Biochemist: The target is haloacid dehalogenase type II from Alicyclobacillus, or possibly one domain of it: MAAIVFDSYGTLFDIDALVPPIAECTGVATHEAKRIALSWRRQQLDYAWNSVLMNRFMDFDKVTEAALRFALCDAGLDEDQVQTVVPTLVQAHQTLPLFDDVRPTLATLSAQHKLLMLSNGTFRSLQTLTNTQGILFDFDYILSTEPIRTYKPARAAYQLVLDTLACEKSEVVYVSGNHWDVTGAKAFGFKAYWLNRTGRAADVIPPTPDGQITSLHALVELL

The starting minibinder is: MIYIPLPKIPEGLPPAYLVVEKKDTSVFVKSIEAKNGRPFTVEEKYRYFNLNEDFILDELERLL

Structure prediction before any mutation:
């Protein structure tokens, strides 16, 4: 039976759930809070990848806070407003809810498959998130890239799966809502499905996903 | 497997271990188990984890 590896942020944990607390903390309208959340996520990935490229690794918790400070400042908040808001929103990022399809999917698949998480999140944050949401014990292994001081889509990140399971690439099915992560998993040699929850356009660079699904419910049928 | 005694005990439940597996550069929470062998439901395991969260996270980081 194949081992199933899930991405975390945007795949299992709903990062769009940050929009309401941003609006509440800052007092901005919802559409402005959406722009801040998008800026936060975009800058988070930019900082994470650049920290590796510059050989100045910064862990994902520090990256997350730095990206938040940038997004708030760029939206026009002054330094005092940023200082006031940051602790609340960092905490919101540590307590993200699951998408509705996650629990039933993990419960069904765990009967027949080993379940793994492979995430750019820090070890500490992943334990907190999975414990808070009650899915920690659904996983056989929760893998963070933190100990190897790099980020997906670096090949070393995906190698953690093989080193942990002592298995062949062909025995792994990878699932991610982040297209760049699907591309990285495919380039490494995993069979990979893109979880396109929002109906966005596919990225144009190869390699292409083995399939596209709109919810994790479809994964039960495929496996 | 590494068995780590949990310092805090939820009301009405026995003393327990955190069960951890260490592989190369990673550590993994595998289970929570009673010292007396009583099986725990998943809900009970989370009661131990929540009560001992900071201790557990600190111990896991120490083992990394």
């Amino acid at each position: 039976m194949a081992a199933i590896v899930f991405d975390s942020y945007g795949t299992l944990f709903d990062i769009d759930a940050l929009v309401p607390p941003i609006a509440e903390c800052t007092g901005v309208a919802t559409h402005e809070a959406k722009r801040i959340a998008l800026s936060w996520r975009r800058q988070q990935l930019d900082y994470a990848w650049n920290s590796v490229l510059m050989n100045r690794f910064m862990d994902f918790d520090k990256v997350t806070e730095a990206a938040l400070r940038f997004a708030l400042c760029d939206a026009g908040l002054d330094e005092d407003q940023v200082q006031t808001v940051v602790p609340t929103l960092v905490q919101a990022h540590q307590t993200l809810p699951l998408f509705d399809d996650v629990r039933p999917t993990l419960a069904t698949l765990s009967a027949q498959h080993k379940l793994l998480m492979l995430s750019n999140g820090t070890f500490r944050s992943l334990q907190t998130l999975t414990n808070t949401q009650g899915i920690l014990f659904d996983f056989d292994y929760i893998l963070s890239t933190e100990p190897i001081r790099t980020y997906k889509p670096a090949r070393a990140a995906y190698q953690l799966v093989l080193d942990t399971l002592a298995c062949e690439k062909s025995e792994v099915v990878y699932v991610s809502g982040n297209h760049w992560d699907v591309t990285g998993a495919k380039a490494f040699g995993f069979k990979a499905y893109w979880l396109n929850r929002t109906g966005r356009a596919a990225d144009v660079i190869p390699p292409t996903p083995d399939g596209q699904i709109t919810s994790l419910h479809a994964l039960v049928e495929l496996l | 497997m590494i068995y780590i005694p949990l310092p805090k005990i939820p009301e009405g439940l026995p003393p327990a271990y955190l069960v951890v597996e260490k592989k190369d550069t990673s550590v993994f929470v595998k289970s929570i188990e009673a010292k007396n062998g009583r099986p725990f439901t998943v809900e009970e395991k989370y009661r131990y984890f929540n009560l001992n969260e900071d201790f557990i996270l600190d111990e896991l980081e120490r083992l990394l």

Structural biologist: Every structure here is modeled, and every verdict on binding is a prediction drawn from that modeled interface rather than a measurement.

Biochemist: What happens with p.Ile32Thr, in the binder's third strand?

Structural biologist: The variant is far less likely to bind, by the model. Ile32 rests against the target's Phe137, whereas with threonine the binder has no reliable placement, so there are no new contacts to read. Threonine keeps the branched shape but is smaller and polar, which probably suits an aromatic partner poorly. The starting design remains the template, our best so far.

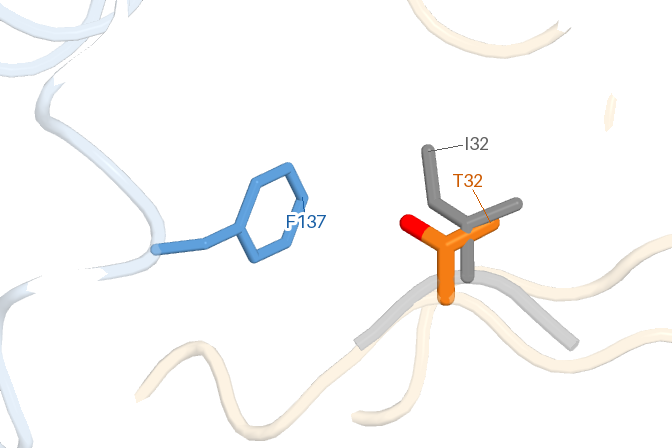
The p.Ile32Thr variant is laid onto the earlier pose beside target Phe137, with the old side chain gray, the new one orange and the target blue. Each close-up shows one of several predicted models, with close polar atoms joined by dashes; the text goes by what most predictions agree on, which may be fewer bonds.

Biochemist: And p.Asn36Asp, in a binder loop?

Structural biologist: That edit is computed to be favorable. Neither asparagine nor aspartate makes lasting contact with the target. Elsewhere, binder Glu61 now lies against target Arg124, already its salt-bridge partner. The added negative charge may act indirectly, but the contacts don't show how. Asp36 joins the template.

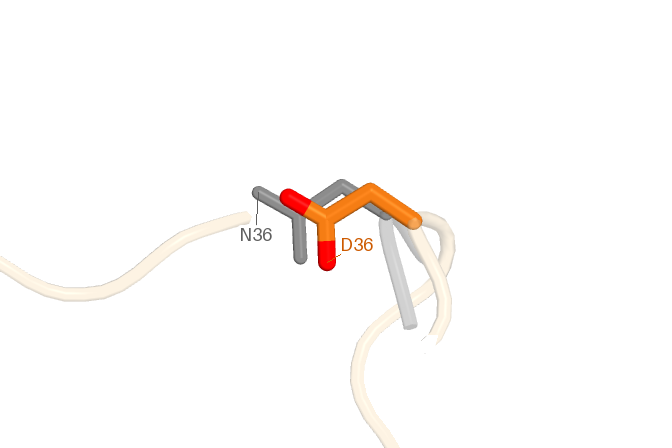
The p.Asn36Asp edit is shown, with no target residue near enough to draw.

Biochemist: What about p.Phe28Tyr, back in the third strand?

Structural biologist: It scores below the template. Phe28 sits against the target's strand residues Tyr141, Ile142 and Leu143, and reaches Thr164 on a helix. Tyrosine keeps the strand contacts but loses Thr164. Its hydroxyl gains no hydrogen bond to the target, and may be awkward to accommodate on this largely nonpolar patch. Phe28 stays.

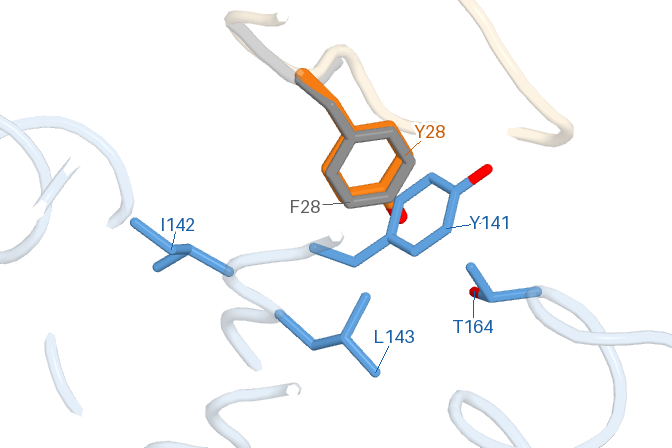
The p.Phe28Tyr edit is shown with target Tyr141, Ile142, Leu143 and Thr164.

Biochemist: How does p.Glu21Ala fare, in the second strand?

Structural biologist: The model makes it less likely to bind. Glu21 only grazes target Tyr141, and alanine has no persistent contact. Binder Lys23 also stops leaning on Tyr141, so the glutamate may help position that neighboring lysine. We keep Glu21.

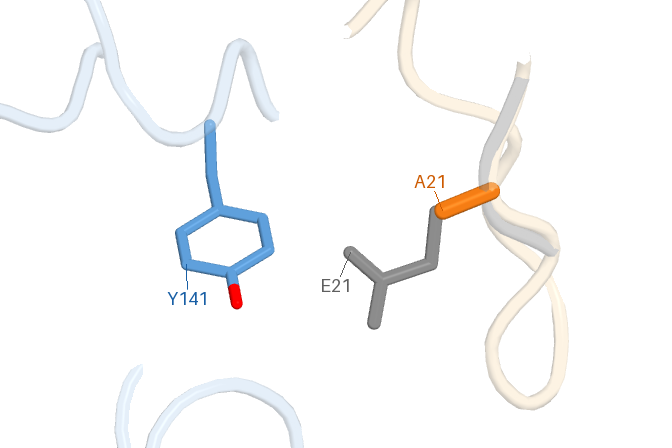
The p.Glu21Ala edit is shown near target Tyr141.

Biochemist: Suppose p.Lys23His, in that same strand, comes with p.Phe40Leu, in a loop.

Structural biologist: Together they score above the template. Lys23 lies against target Tyr141 and Thr164 and hydrogen-bonds to the Thr164 backbone, while histidine retains just the packing against Thr164. Position 40 has no stable target contact with either side chain. The thinner contacts don't explain the gain, and neither edit can take the credit alone. Both are carried forward.

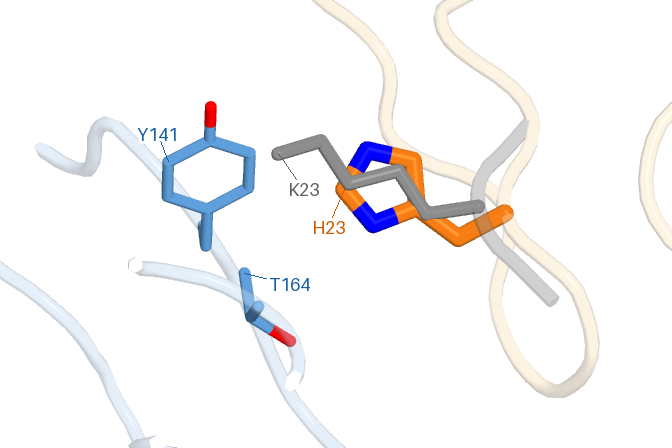
The p.Lys23His edit is shown with target Tyr141 and Thr164.

Biochemist: What does p.Asp24Ser do, in the loop just after that?

Structural biologist: It scores about level with the template. Neither residue engages the target consistently, so the charge here seems to matter little. The template keeps Asp24.

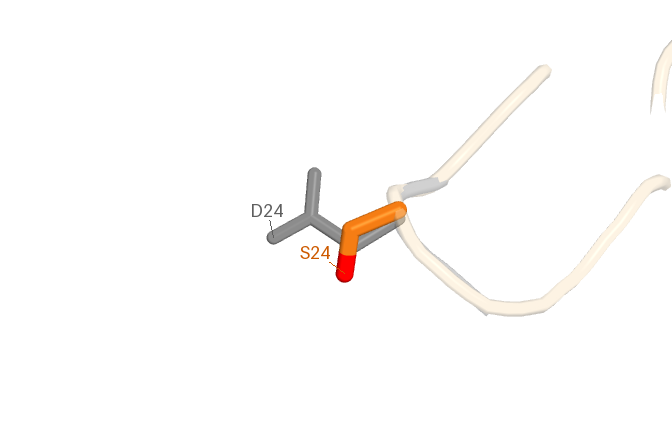
The p.Asp24Ser edit is shown, with no target residue within drawing range.

Biochemist: And p.Ser26Gly, in the third strand?

Structural biologist: This variant is more likely to bind, by the model. Ser26 only brushes target Leu143, and glycine has no lasting contact, but the neighboring binder Thr25 changes partners. It leaves target Ile148, settles against Leu160 and Asp163, and hydrogen-bonds to Thr164. Glycine allows backbone angles that other residues resist, which plausibly lets the loop turn toward that target helix. Gly26 enters the template.

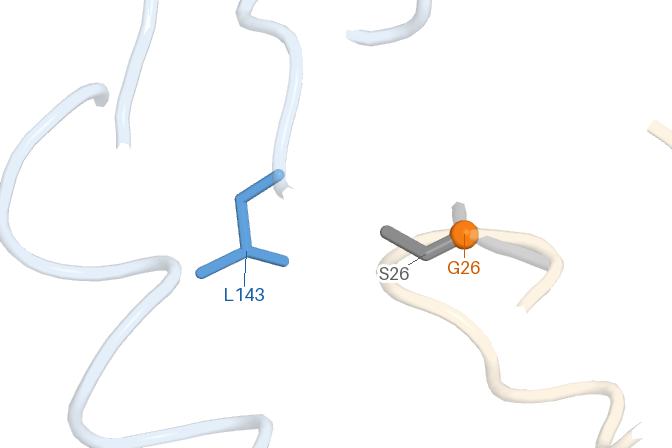
The p.Ser26Gly edit is shown beside target Leu143.

Biochemist: What comes of p.His23Lys together with p.Lys45Phe, in the binder's helix?

Structural biologist: The pair is computed to be strongly unfavorable. In the template, His23 lightly touches target Tyr141 and Thr164, and Lys45 lies against Phe137. The variant has no dependable pose. Earlier designs dock with Lys23, so suspicion falls on Phe45, whose rigid ring may not fit where a flexible lysine does. Neither edit is tested alone here, however, and neither is kept.

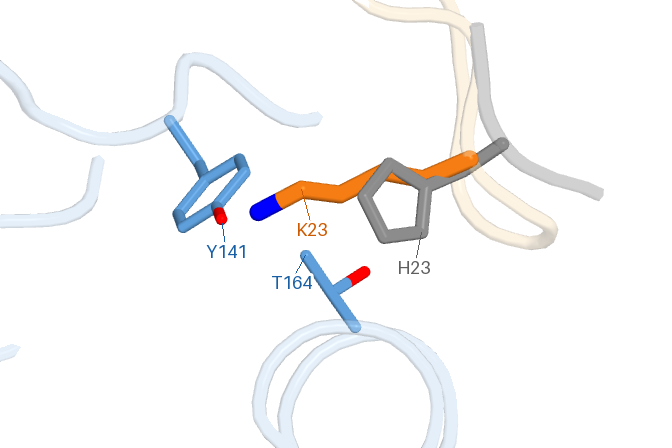
The p.His23Lys edit is shown near target Tyr141 and Thr164, with the variant laid onto the earlier pose.

Biochemist: How about p.Phe28Lys with p.Tyr46Val, another helix position?

Structural biologist: That variant scores far below the template. Lys28 forms a salt bridge with target Asp140 and still touches Tyr141, but gives up Ile142, Leu143 and Thr164. Tyr46 nestles against target Asn131, Gly134, Leu136 and Phe137 and hydrogen-bonds to the backbone from Gly134 through Phe137. Valine, short and lacking a hydroxyl, only skims Asn131 and Gly134.

Biochemist: Does the rest of the binder adjust?

Structural biologist: Its Val42 now meets target Gly134, and its Glu53 hydrogen-bonds to Thr128. But binder Val29 loses Leu136, Lys30 loses its bond to the Asp140 backbone, and Leu64 loses Pro147. The new contacts apparently cannot replace what the aromatic residues supply, though the blame can't be divided between the edits. The template stands.

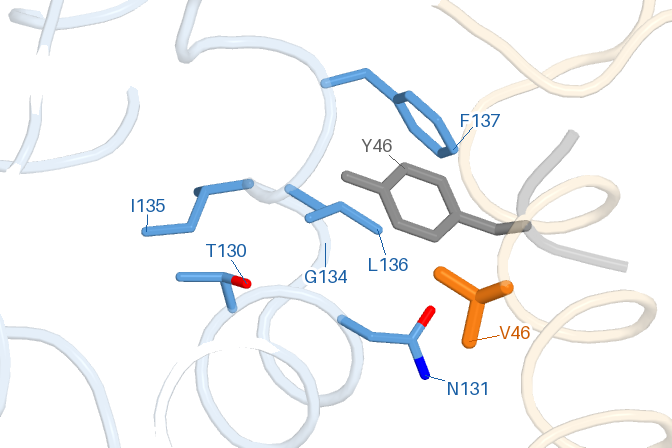
The p.Tyr46Val edit is shown with target Asn131, Gly134, Ile135, Leu136 and Phe137.

Biochemist: What if p.Phe28Trp is paired with p.Leu60Ile, further along the helix?

Structural biologist: By the model, binding becomes much less likely. Tryptophan keeps the phenylalanine's partners and adds a hydrogen bond to the target's Ile142 backbone. Leu60 touches target Phe123 and Gln127, but isoleucine holds only Gln127, and binder Leu64 comes away from Pro147. The bulkier ring could shift the binder, or isoleucine's earlier branch could spoil the fit at Phe123. We can't tell which, and both edits are dropped.

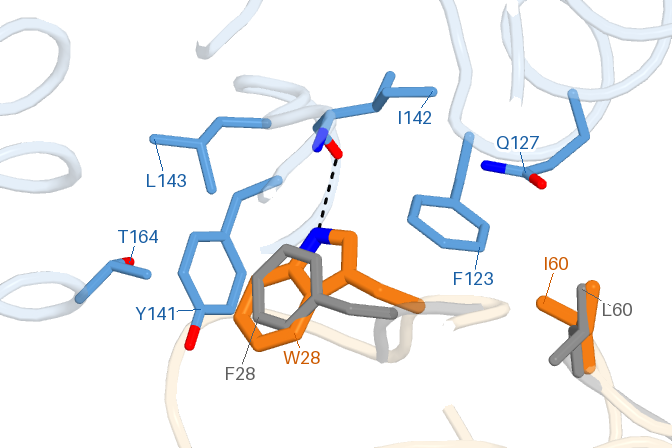
The p.Phe28Trp and p.Leu60Ile edits are shown with target Phe123, Gln127, Tyr141, Ile142, Leu143 and Thr164.

Biochemist: And p.Phe28Leu by itself?

Structural biologist: It is computed to be highly unfavorable. Leucine reaches target Tyr141 and Ile142 but not Leu143 or Thr164. Binder Val29 also loses Leu136, and Leu64 loses Pro147. This single edit suggests that being hydrophobic isn't enough: the site seems to need the reach and flat face of the phenyl ring. Phe28 remains.

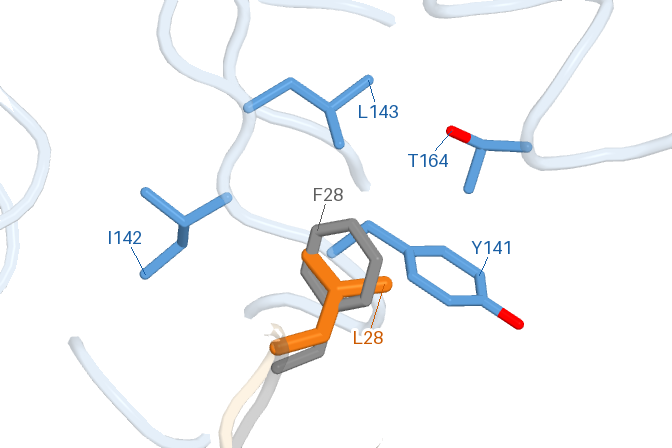
The p.Phe28Leu edit is shown with target Tyr141, Ile142, Leu143 and Thr164.

Biochemist: What about p.Phe28Val plus p.Asn50His, in the helix?

Structural biologist: The combination scores far below the template. Of the phenylalanine's partners, valine retains only target Tyr141, while His50 preserves the asparagine's hydrogen bond to Asn131. Binder Thr25 loses Asp163 and its bond to Thr164, and Val29 loses Leu136. Given the leucine result, the smaller residue at 28 is the likelier cause, although histidine may contribute. Neither goes forward.

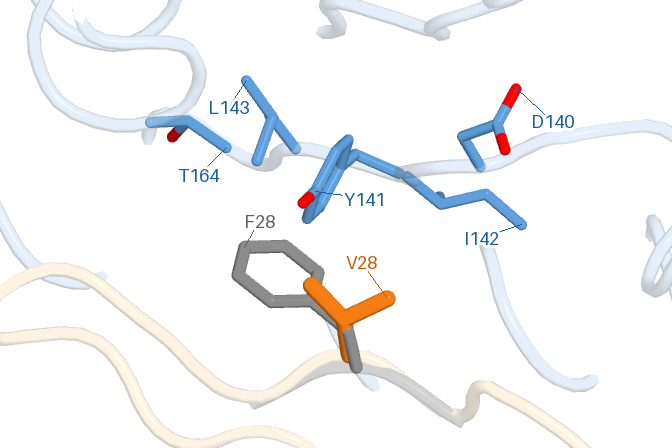
The p.Phe28Val edit is shown with target Asp140, Tyr141, Ile142, Leu143 and Thr164.

Biochemist: How does the helix take p.Phe49Tyr?

Structural biologist: The edit is computed to be roughly neutral. Either ring sits against target Asn131 and Leu136, and tyrosine adds a hydrogen bond to Gln127. That bond may merely repay the cost of taking the hydroxyl away from water. Phe49 stays in the template.

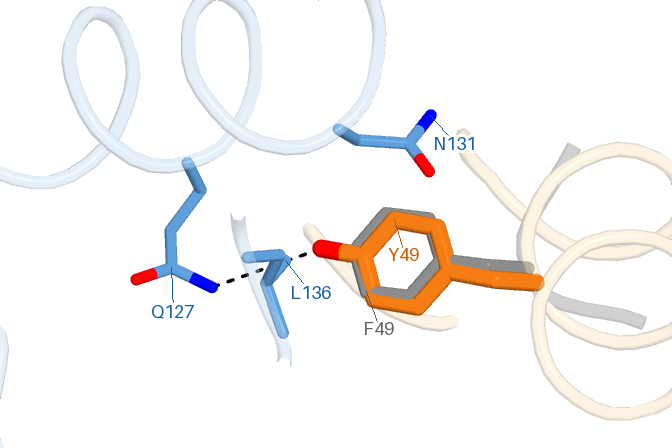
The p.Phe49Tyr edit is shown with target Gln127, Asn131 and Leu136.

Biochemist: And p.Leu57Ile, on the same helix?

Structural biologist: That variant is about as likely to bind as the template, by the model. Both side chains lie against target Arg124 and Gln127, and binder Glu61 picks up a contact with Phe123. The long, flexible target side chains probably accommodate either shape. We retain Leu57.

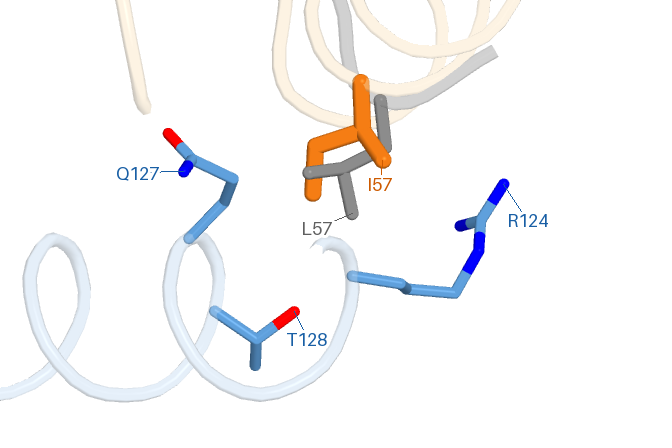
The p.Leu57Ile edit is shown with target Arg124, Gln127 and Thr128.

Biochemist: What happens with p.Thr25Glu, in the loop before the third strand?

Structural biologist: It scores far below the template. Glutamate still touches target Leu160 and Asp163, but forfeits threonine's hydrogen bond to Thr164 and puts a negative charge close to Asp163. Repulsion and the missing bond probably both count, and firmer contact between binder His23 and target Tyr141 doesn't rescue the variant. Thr25 stays.

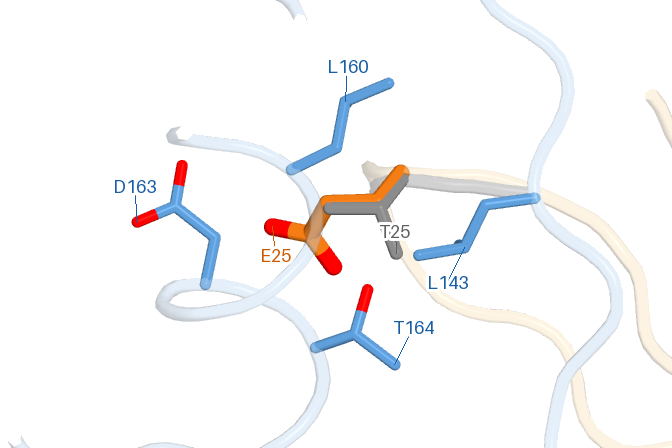
The p.Thr25Glu edit is shown with target Leu143, Leu160, Asp163 and Thr164.

Biochemist: Which design comes out best overall?

Structural biologist: The one carrying p.Lys23His, p.Ser26Gly, p.Asn36Asp and p.Phe40Leu. It is far more likely to bind than the starting design, by the model, and its interface is predicted with confidence. Its sequence is: MIYIPLPKIPEGLPPAYLVVEKHDTGVFVKSIEAKDGRPLTVEEKYRYFNLNEDFILDELERLL

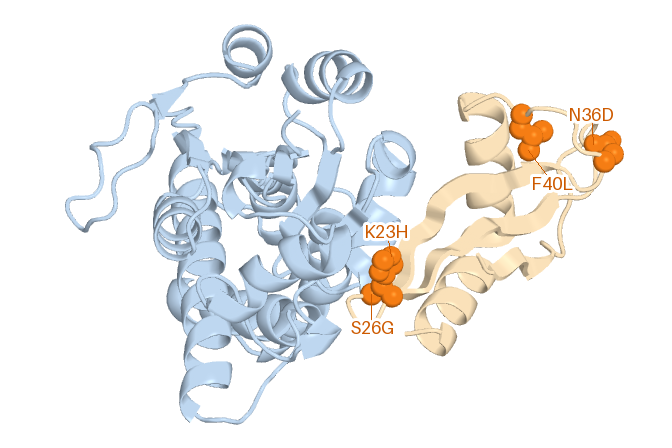
The final complex has the target in pale blue, the binder in pale orange and the side chains that differ from the start as orange spheres.

Biochemist: So what does this target want from a binder?

Structural biologist: The predictions favor phenylalanine at binder position 28, spanning target Tyr141, Ile142, Leu143 and Thr164. They favor nonpolar side chains around target Leu136 and Phe137, supplied by Val29 and Ile32. The helix adds Tyr46, with its bonds to the target backbone, and Lys45, though neither is tested alone. Threonine at 25, with glycine beside it, suits the helix bearing Asp163 and Thr164.

In the modeled interface, binder Val27, Leu60 and Leu64 also cover target Phe123, Asp58 and Glu61 pair with Arg124, and Asn50 bonds to Asn131. There is latitude for either phenylalanine or tyrosine at 49, and leucine or isoleucine at 57. The predictions argue against shrinking Phe28 or adding a hydroxyl to it, putting a small polar residue at 32, trimming Glu21 to alanine, and placing a negative charge next to the target's Asp163.